Side-chain swaps in a nanobody designed against an MT0933-like antitoxin

The target is the MT0933-like antitoxin protein from Actinopolymorpha: MQIQKQQVVDFLNQHGQSDKAQAVSQHLPDTIDTDKHADQLKQHGVDPSQLTQGGLGDAAKDVGGKLGL

The starting nanobody, numbered sequentially rather than by an antibody scheme, is: QVQLQESGGGLVQAGGSLRLSCAASGRTSSPYAAGWFRKAPGKEREFVAAINYNDGRIYYADSVKGRFAFSRDNAKNTVYLQMNSLKPEDTAVYYCVANYLVLDSSGRVGFRKYWGQGTQVTVSS

A model of the two together, with the target as the first chain:
Amino acid sequence: MQIQKQQVVDFLNQHGQSDKAQAVSQHLPDTIDTDKHADQLKQHGVDPSQLTQGGLGDAAKDVGGKLGL
Amino acid sequence: QVQLQESGGGLVQAGGSLRLSCAASGRTSSPYAAGWFRKAPGKEREFVAAINYNDGRIYYADSVKGRFAFSRDNAKNTVYLQMNSLKPEDTAVYYCVANYLVLDSSGRVGFRKYWGQGTQVTVSS
């Protein structure tokens, strides 16, 4: 899936993780692909795996899938 | 934990309108993405519409463009799907979905996806 780097940086700052936010900001591209950038994400404290809560599970292969839906 | 609750489904004649709502409950921040999928009998689940919360960009399936409008109310943790010019082909169970950033106990960022229970939309000819 794809996520904007700024979403991760903002989340980390909002949770008092400013050192990690700075590392993510400096080392990751503006658009993060959780498959392509998995090793870089792990190096900076982001688990690229997605956990699903609810009955339908994963499987979107379209625009929704790029948004992690 | 986050729970998504859909409402606003029902029976409507072709050409009519319905407005679906999806309210998020639980003590969490806004999602980074939210959307609507639908499932009709004998068909695979189909993407309908979604929003990227970072830039506000909204995406639609070609089959609903110009007829459906996605909106949100961040103060209520709710997203909406306005469905106009409904067709019998729009008959389905409509599901809300949202994806959240979370911080785990080890201080790592993770991703959690939640589905609603679905709401039936039936469009008669």
């Amino acid at each position: 899936m794809q996520i904007q780097k700024q979403q991760v940086v903002d989340f980390l700052n909002q949770h008092g993780q400013s050192d990690k936010a700075q590392a993510v900001s400096q080392h990751l591209p503006d658009t993060i692909d959780t498959d392509k950038h998995a090793d870089q994400l792990k190096q900076h404290g982001v688990d690229p795996s997605q956990l699903t809560q609810g009955g339908l599970g994963d499987a979107a292969k379209d625009v929704g899938g790029k948004l992690g839906l | 934990q986050v729970q998504l609750q859909e409402s606003g489904g029902g029976l409507v004649q072709a050409g009519g309108s319905l407005r679906l709502s999806c309210a998020a409950s639980g003590r969490t921040s806004s999602p980074y993405a939210a959307g609507w999928f639908r499932k009709a009998p004998g068909k695979e689940r189909e993407f309908v519409a979604a929003i990227n919360y970072n830039d506000g960009r909204i995406y639609y399936a070609d089959s609903v463009k110009g007829r459906f409008a996605f909106s949100r109310d961040n103060a209520k943790n709710t997203v909406y799907l306005q469905m106009n010019s409904l067709k019998p082909e729009d008959t389905a169970v409509y599901y809300c979905v949202a994806n959240y950033l979370v911080l785990d106990s080890s201080g790592r960022v993770g991703f959690r996806k939640y589905w609603g229970q679905g709401t039936q939309v039936t469009v008669s000819s």

All structures and effects on binding described here come from computation, not from experiment.

Round 1 introduces Ala33Leu in CDR1 with Val109Ser and Arg112Leu in CDR3, which are predicted to impair binding severely. Originally, Ala33 touches target Leu67 and Leu69, Arg112 rests on target Leu51, and Val109 sits against target Phe11, Leu12 and Val46. Polar serine probably suits that hydrophobic patch poorly, but the variant cannot be placed reliably and no single swap can be blamed. The starting design remains the parent sequence, the best so far, on which the next round builds.

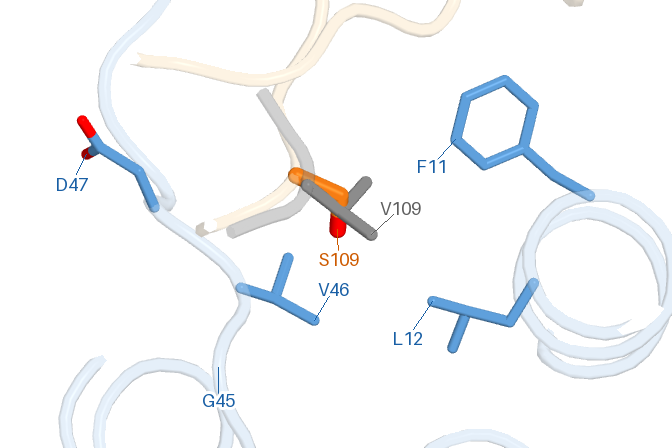
Val109Ser, overlaid on the earlier pose, with the old side chain gray, the new one orange and target residues, including Phe11, Leu12 and Val46, blue. Only one of the repeated predictions is pictured each time, with dashes for its possible hydrogen bonds; a bond that most other predictions lack is treated as absent in the text.

In round 2, Tyr53Thr in CDR2 and Lys113His in CDR3 leave the nanobody a weaker predicted binder and are dropped. Tyr53 only grazes target Gln7, whereas Lys113 lies along target Gln50, Thr52 and Leu69 and forms a salt bridge with Asp58. A shorter, mostly neutral histidine may not replace those contacts, although its placement is uncertain.

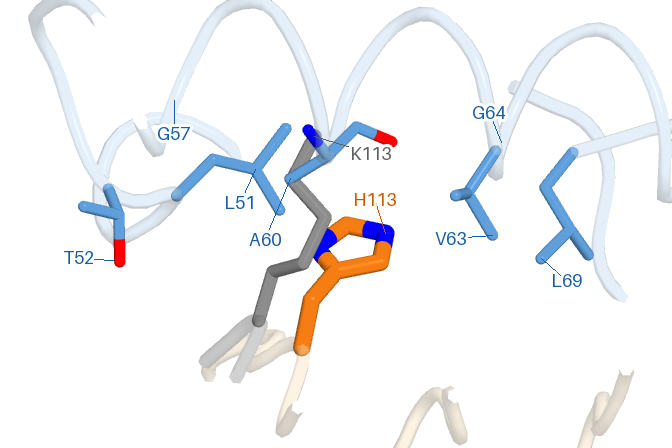
Lys113His with target residues including Leu51, Thr52 and Leu69.

If the binder acquires Asn52Asp in CDR2, as in round 3, the complex is expected to be more stable. The aspartate keeps the contact with target Leu67 and adds a hydrogen bond to target Gln7. A carboxylate is a good acceptor for a glutamine amide, which plausibly explains the gain. The swap enters the parent sequence.

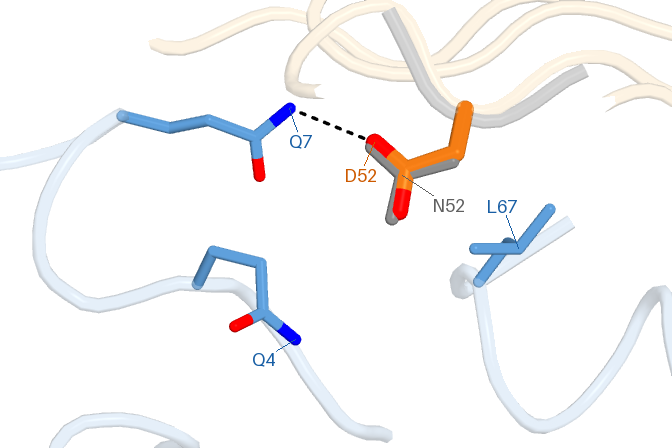
Asn52Asp with target Gln4, Gln7 and Leu67.

For the round 4 variant, carrying Tyr53Trp with Leu101Phe and Gly107Asn in CDR3, predicted binding deteriorates sharply. Trp53 still only brushes target Gln7, Phe101 keeps target Phe11 but trades Ile3 for Gln7 and Val8, and Asn107 reaches target Gln17. Binder Lys113 loses its backbone hydrogen bond with target Leu51, suggesting that the added bulk disturbs the loop. None is kept.

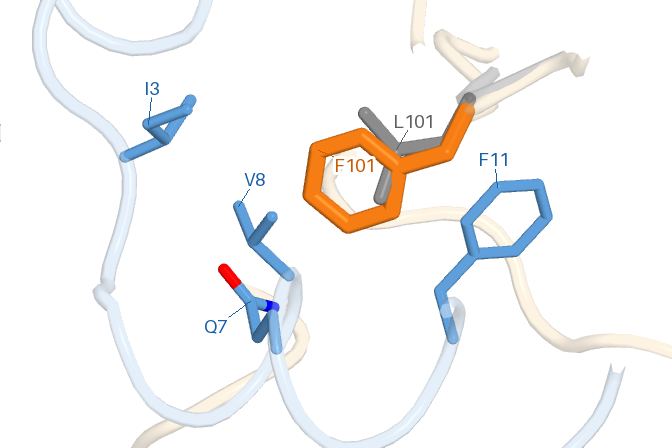
Leu101Phe with target Ile3, Gln7, Val8 and Phe11.

Swapped into the parent sequence in round 5, Gly110Lys and Arg112Ile in CDR3 boost predicted binding. Gly110 scarcely meets target Asp47, but lysine forms a salt bridge with it, while isoleucine offers target Leu51 a wholly nonpolar partner. Either could outweigh the contacts lost between binder Asn99 and target Gln50 and between binder Leu103 and target His15. Both are carried forward.

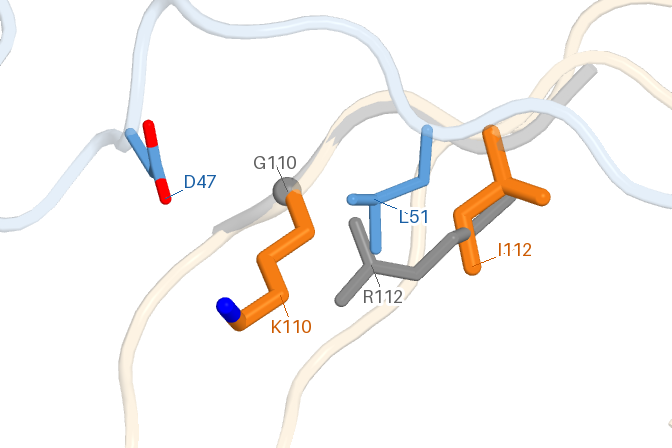
Arg112Ile and Gly110Lys with target Asp47 and Leu51.

In round 6, Arg27Lys in CDR1 leaves a binder predicted to be about equally good. Neither side chain makes a lasting contact with the target and the charge is conserved, so there is probably little for the interface to register. The parent sequence keeps arginine.

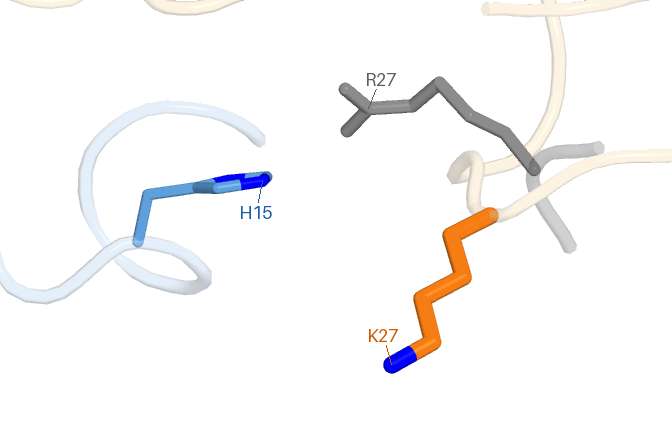
Arg27Lys with target His15.

Should the binder acquire Val109Pro, as in round 7, the complex is predicted to be far less stable. Besides covering its hydrophobic patch, Val109 pairs its backbone with those of target Gly45 and Asp47. Proline lacks an amide hydrogen and constrains the chain, so it probably breaks this pairing, though no dependable structure shows it. Valine stays.

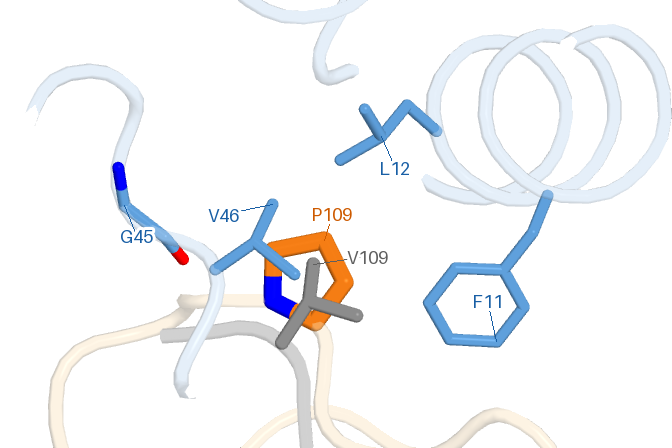
Val109Pro, overlaid on the earlier pose, with target Phe11, Leu12, Gly45 and Val46.

For the round 8 variant, with Thr28Asn, Ser30Tyr and Tyr32Leu in CDR1, modelled binding improves. Two previously idle positions now engage: Asn28 meets target His15, and the broad Tyr30 ring lies across Gln7, Asp10, Phe11 and Gln14 on the target helix. Leu32 rests against target Gln7, giving up a backbone hydrogen bond to it and the tyrosine's contacts with Met1 and Ile3. Wider coverage of the helix may more than offset these losses and that of the Lys110 salt bridge. All three swaps join the parent sequence.

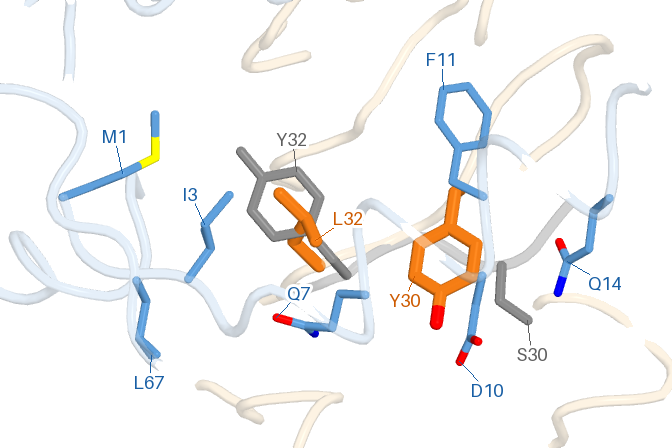
Tyr32Leu and Ser30Tyr with target residues including Gln7, Asp10, Phe11 and Gln14.

Introduced in round 9, Ser29Leu in CDR1 and Ala50Ile in CDR2 do not appreciably alter predicted binding. Position 29 loses its faint contact with target Phe11 and His15, while Ile50 settles against target Leu69. Elsewhere, the Lys110 salt bridge returns but binder Asn28 leaves target His15, so gains and losses may cancel. Neither swap is retained.

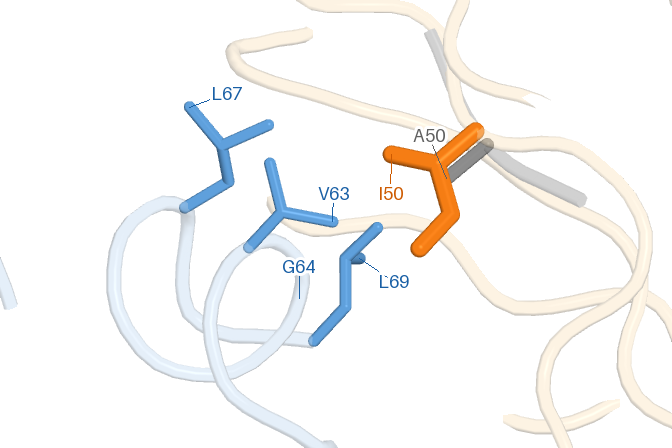
Ala50Ile with target Val63, Gly64, Leu67 and Leu69.

In round 10, Tyr30Asn and Asp52Phe make the nanobody a much weaker predicted binder and are discarded. Of the helix residues that the tyrosine covers, Asn30 retains only target Phe11, and Phe52 still touches only target Leu67. The binder also shifts on the target, and its Asn99 loses hydrogen bonds. Reduced helix coverage is a plausible cause, but the two swaps cannot be separated.

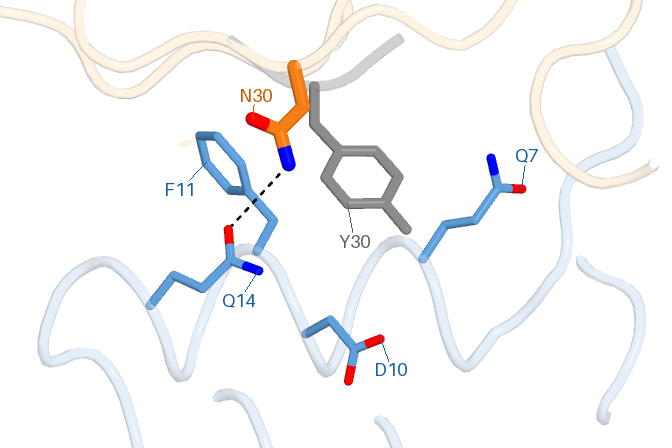
Tyr30Asn with target Gln7, Asp10, Phe11 and Gln14.

If the binder takes on Asp52Arg together with Val109Leu and Phe111Tyr in CDR3, as in round 11, the complex is expected to be much less stable. Arg52 stays on target Leu67, but Leu109 loses target Leu12. Phe111 nestles among target Met1, Ile3, Thr34, Val46, Asp47, Pro48 and Gln50, and tyrosine keeps all but Asp47. A hydroxyl may be costly in this largely nonpolar pocket, yet such modest contact changes do not explain so large a drop. The parent sequence stands.

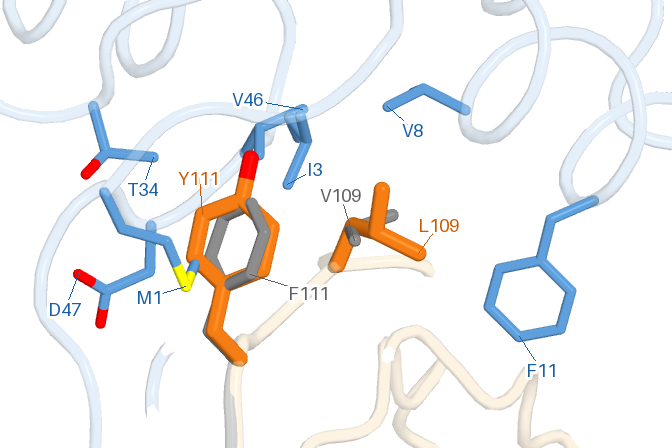
Phe111Tyr and Val109Leu with target residues including Met1, Ile3, Phe11 and Val46.

For the Leu32Tyr variant of round 12, computed binding deteriorates greatly. The restored tyrosine returns to target Met1 and Ile3 instead of lying against Gln7, and binder Asn99 and Leu101 adjust their contacts. This lone reversal shows that leucine is favored in the present CDR1, perhaps because it fits the target helix better alongside binder Tyr30. Leucine is retained.

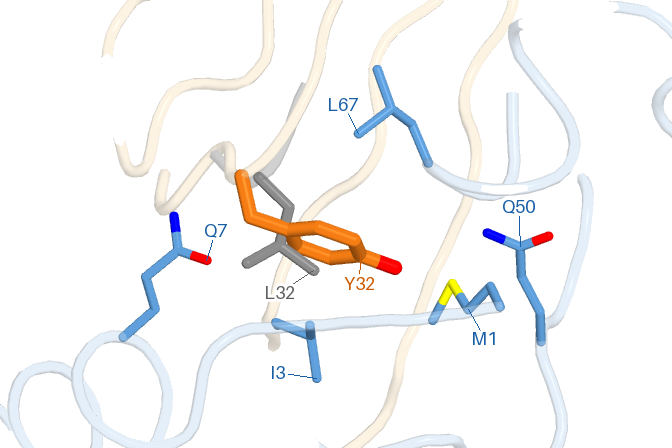
Leu32Tyr with target residues including Met1, Ile3 and Gln7.

Placed in the parent sequence in round 13, Ser29Asn and Gly35Gln in CDR1 with Ile51Met in CDR2 strongly impair predicted binding and are set aside. These positions at most skim the target before or after, so their own contacts offer little explanation. Binder Ala33 and Val97 both lose target Leu69, which hints at an indirect effect, possibly crowding by the larger Gln35.

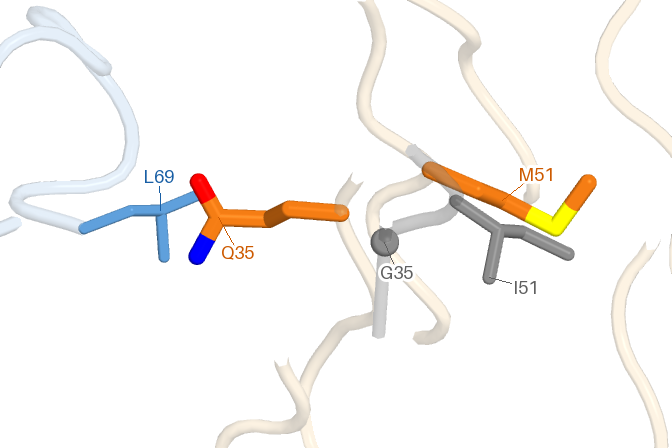
Gly35Gln and Ile51Met with target Leu69.

In round 14, Val109Lys, Phe111Trp and Lys113Asn yield a far weaker predicted binder, with no trustworthy bound arrangement. Judging from the parent's contacts, they would bring charge to target Phe11, Leu12 and Val46, enlarge the ring in the neighboring pocket, and shorten the side chain that reaches target Leu69. Any of these could be responsible, and none is adopted.

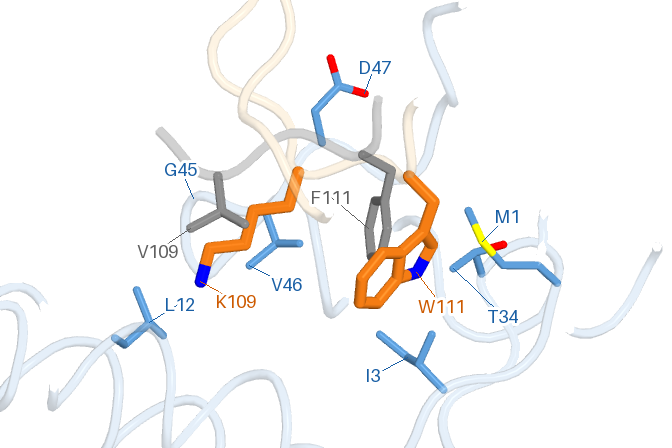
Phe111Trp and Val109Lys, overlaid on the earlier pose, with target residues including Ile3, Leu12 and Val46.

With Leu32Ile and the CDR3 swaps Leu103Phe and Phe111His in round 15, the complex is predicted to be far less stable. In the parent, Leu32 meets target Gln7 and Leu103 meets target Phe11, His15 and Gln17. Altered shapes there, or a polar histidine in the Phe111 pocket, could spoil the fit, but the new contacts cannot be established. The swaps are dropped.

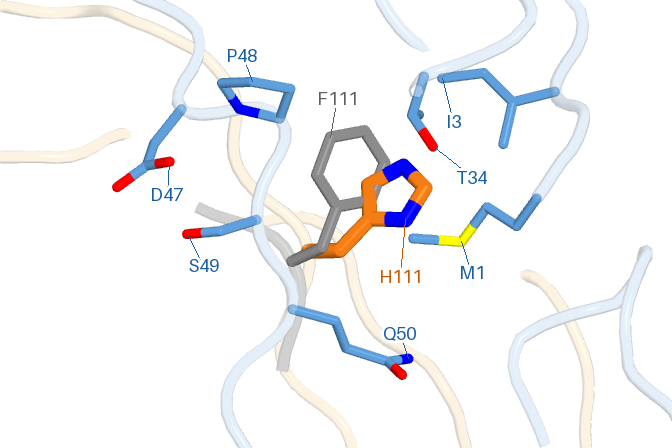
Phe111His, overlaid on the earlier pose, with target residues including Met1, Ile3, Thr34 and Pro48.

For the round 16 variant, combining Leu103Asn, Ile112Phe and Lys113Met, binding is expected to deteriorate. Asn103 hydrogen-bonds to target Gln17 but loses His15, while Phe112 adds target Thr52 and Met113 adds target Ala60. Losing leucine's nonpolar surface beside the helix may matter, but the contacts, mostly gains, do not clearly account for the result. The parent sequence is unchanged.

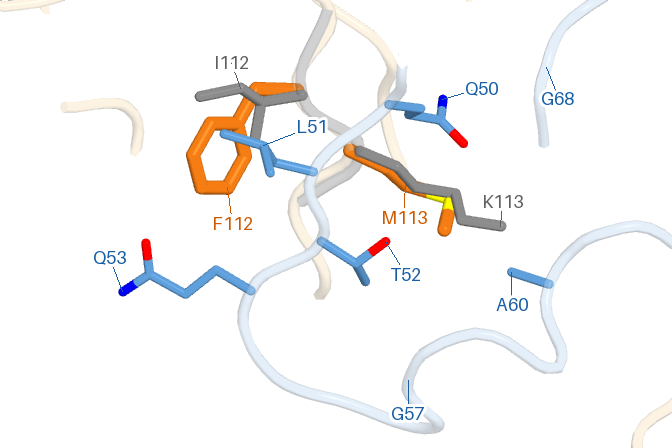
Lys113Met and Ile112Phe with target residues including Leu51, Thr52, Gln53 and Ala60.

Swapped in for round 17, Leu101Arg and Ile112Leu severely impair modelled binding and are not kept. Leu101 normally lies against target Val8 and Phe11, and Ile112 against target Leu51 and Gln53. Burying a charge on the nonpolar helix face seems more disruptive than exchanging two isomers, although the variant has no reliable placement and neither swap is tested alone.

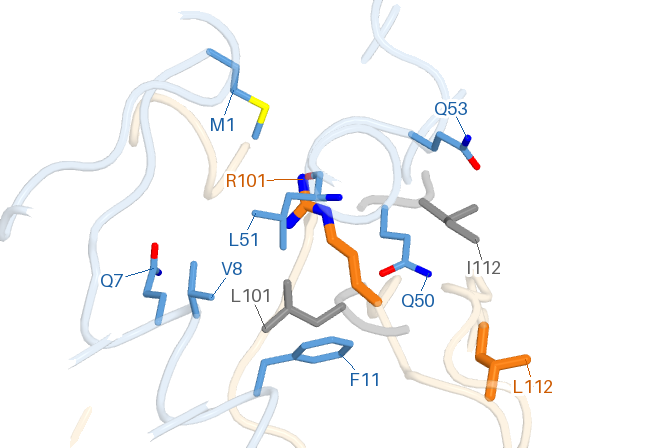
Leu101Arg and Ile112Leu with target residues including Val8, Phe11, Leu51 and Gln53.

In round 18, Val109Leu, Phe111Met and Lys113Arg leave a much weaker predicted binder and are rejected. Leu109 preserves valine's contacts this time. Met111 reaches target Leu41 but loses Met1, Thr34 and Gln50, and Arg113 no longer pairs its backbone with target Leu51 and Gln53. The loss of the aromatic ring and of that pairing may both contribute.

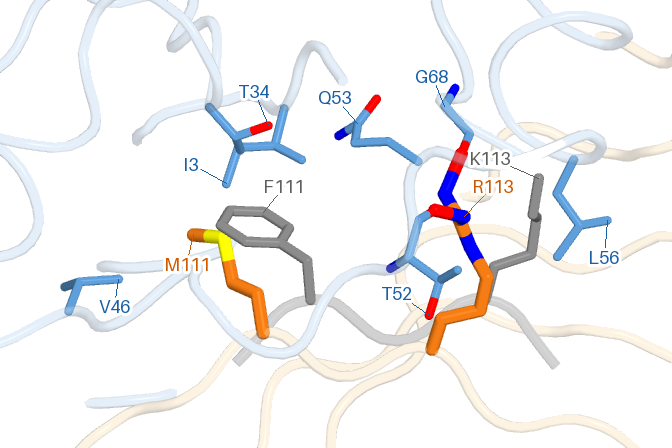
Phe111Met and Lys113Arg with target residues including Ile3, Val46, Gln53 and Leu56.

The best design is that of round 8, carrying Thr28Asn, Ser30Tyr, Tyr32Leu, Asn52Asp, Gly110Lys and Arg112Ile. Its interface is modelled with confidence, and it is predicted to bind far better than the starting nanobody. Its sequence is: QVQLQESGGGLVQAGGSLRLSCAASGRNSYPLAAGWFRKAPGKEREFVAAIDYNDGRIYYADSVKGRFAFSRDNAKNTVYLQMNSLKPEDTAVYYCVANYLVLDSSGRVKFIKYWGQGTQVTVSS

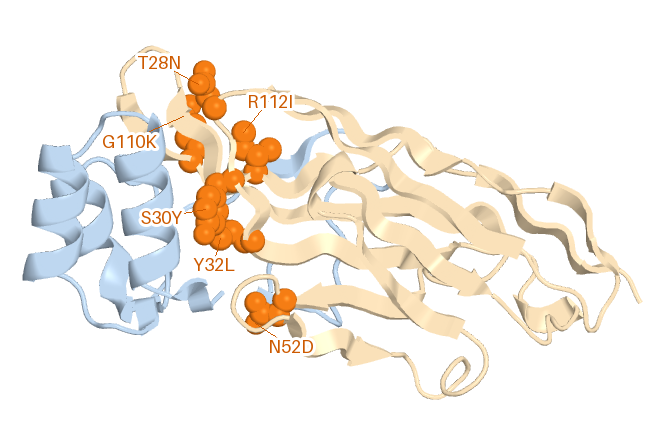
The final complex, with the target pale blue, the binder pale orange and side chains that differ from the start as orange spheres.

Against this target, the predictions favor a CDR3 that pairs its backbone with target Gly45, Asp47, Leu51 and Gln53, helped by framework Trp115, while presenting closely fitting nonpolar side chains. Binder Val109 covers target Phe11, Leu12 and Val46, Phe111 fills the pocket around target Ile3 and Pro48, Leu101 and Leu103 flank target Phe11, and the long Lys113 side chain runs along target Gln50, Thr52 and Leu69. Every variant altering these binder positions fares worse, although only Val109Pro is tested alone. Binder Ala33 and Val97 on target Leu69, and Arg45, Tyr95 and Trp115 on target Leu56, extend the interface.

The predictions also favor covering the target helix with a broad aromatic side chain at binder position 30, as part of the remodelled CDR1, and with leucine rather than tyrosine at 32. Aspartate is preferred to asparagine at 52, and Lys110 and Ile112 help as a pair, though neither the Asp52 hydrogen bond nor the Lys110 salt bridge persists in the final model. The changes to avoid are proline at 109 and, on the less direct evidence of combined swaps, polar or charged residues at 101, 103 and 109, replacements for Phe111 or Lys113, and added bulk at 35.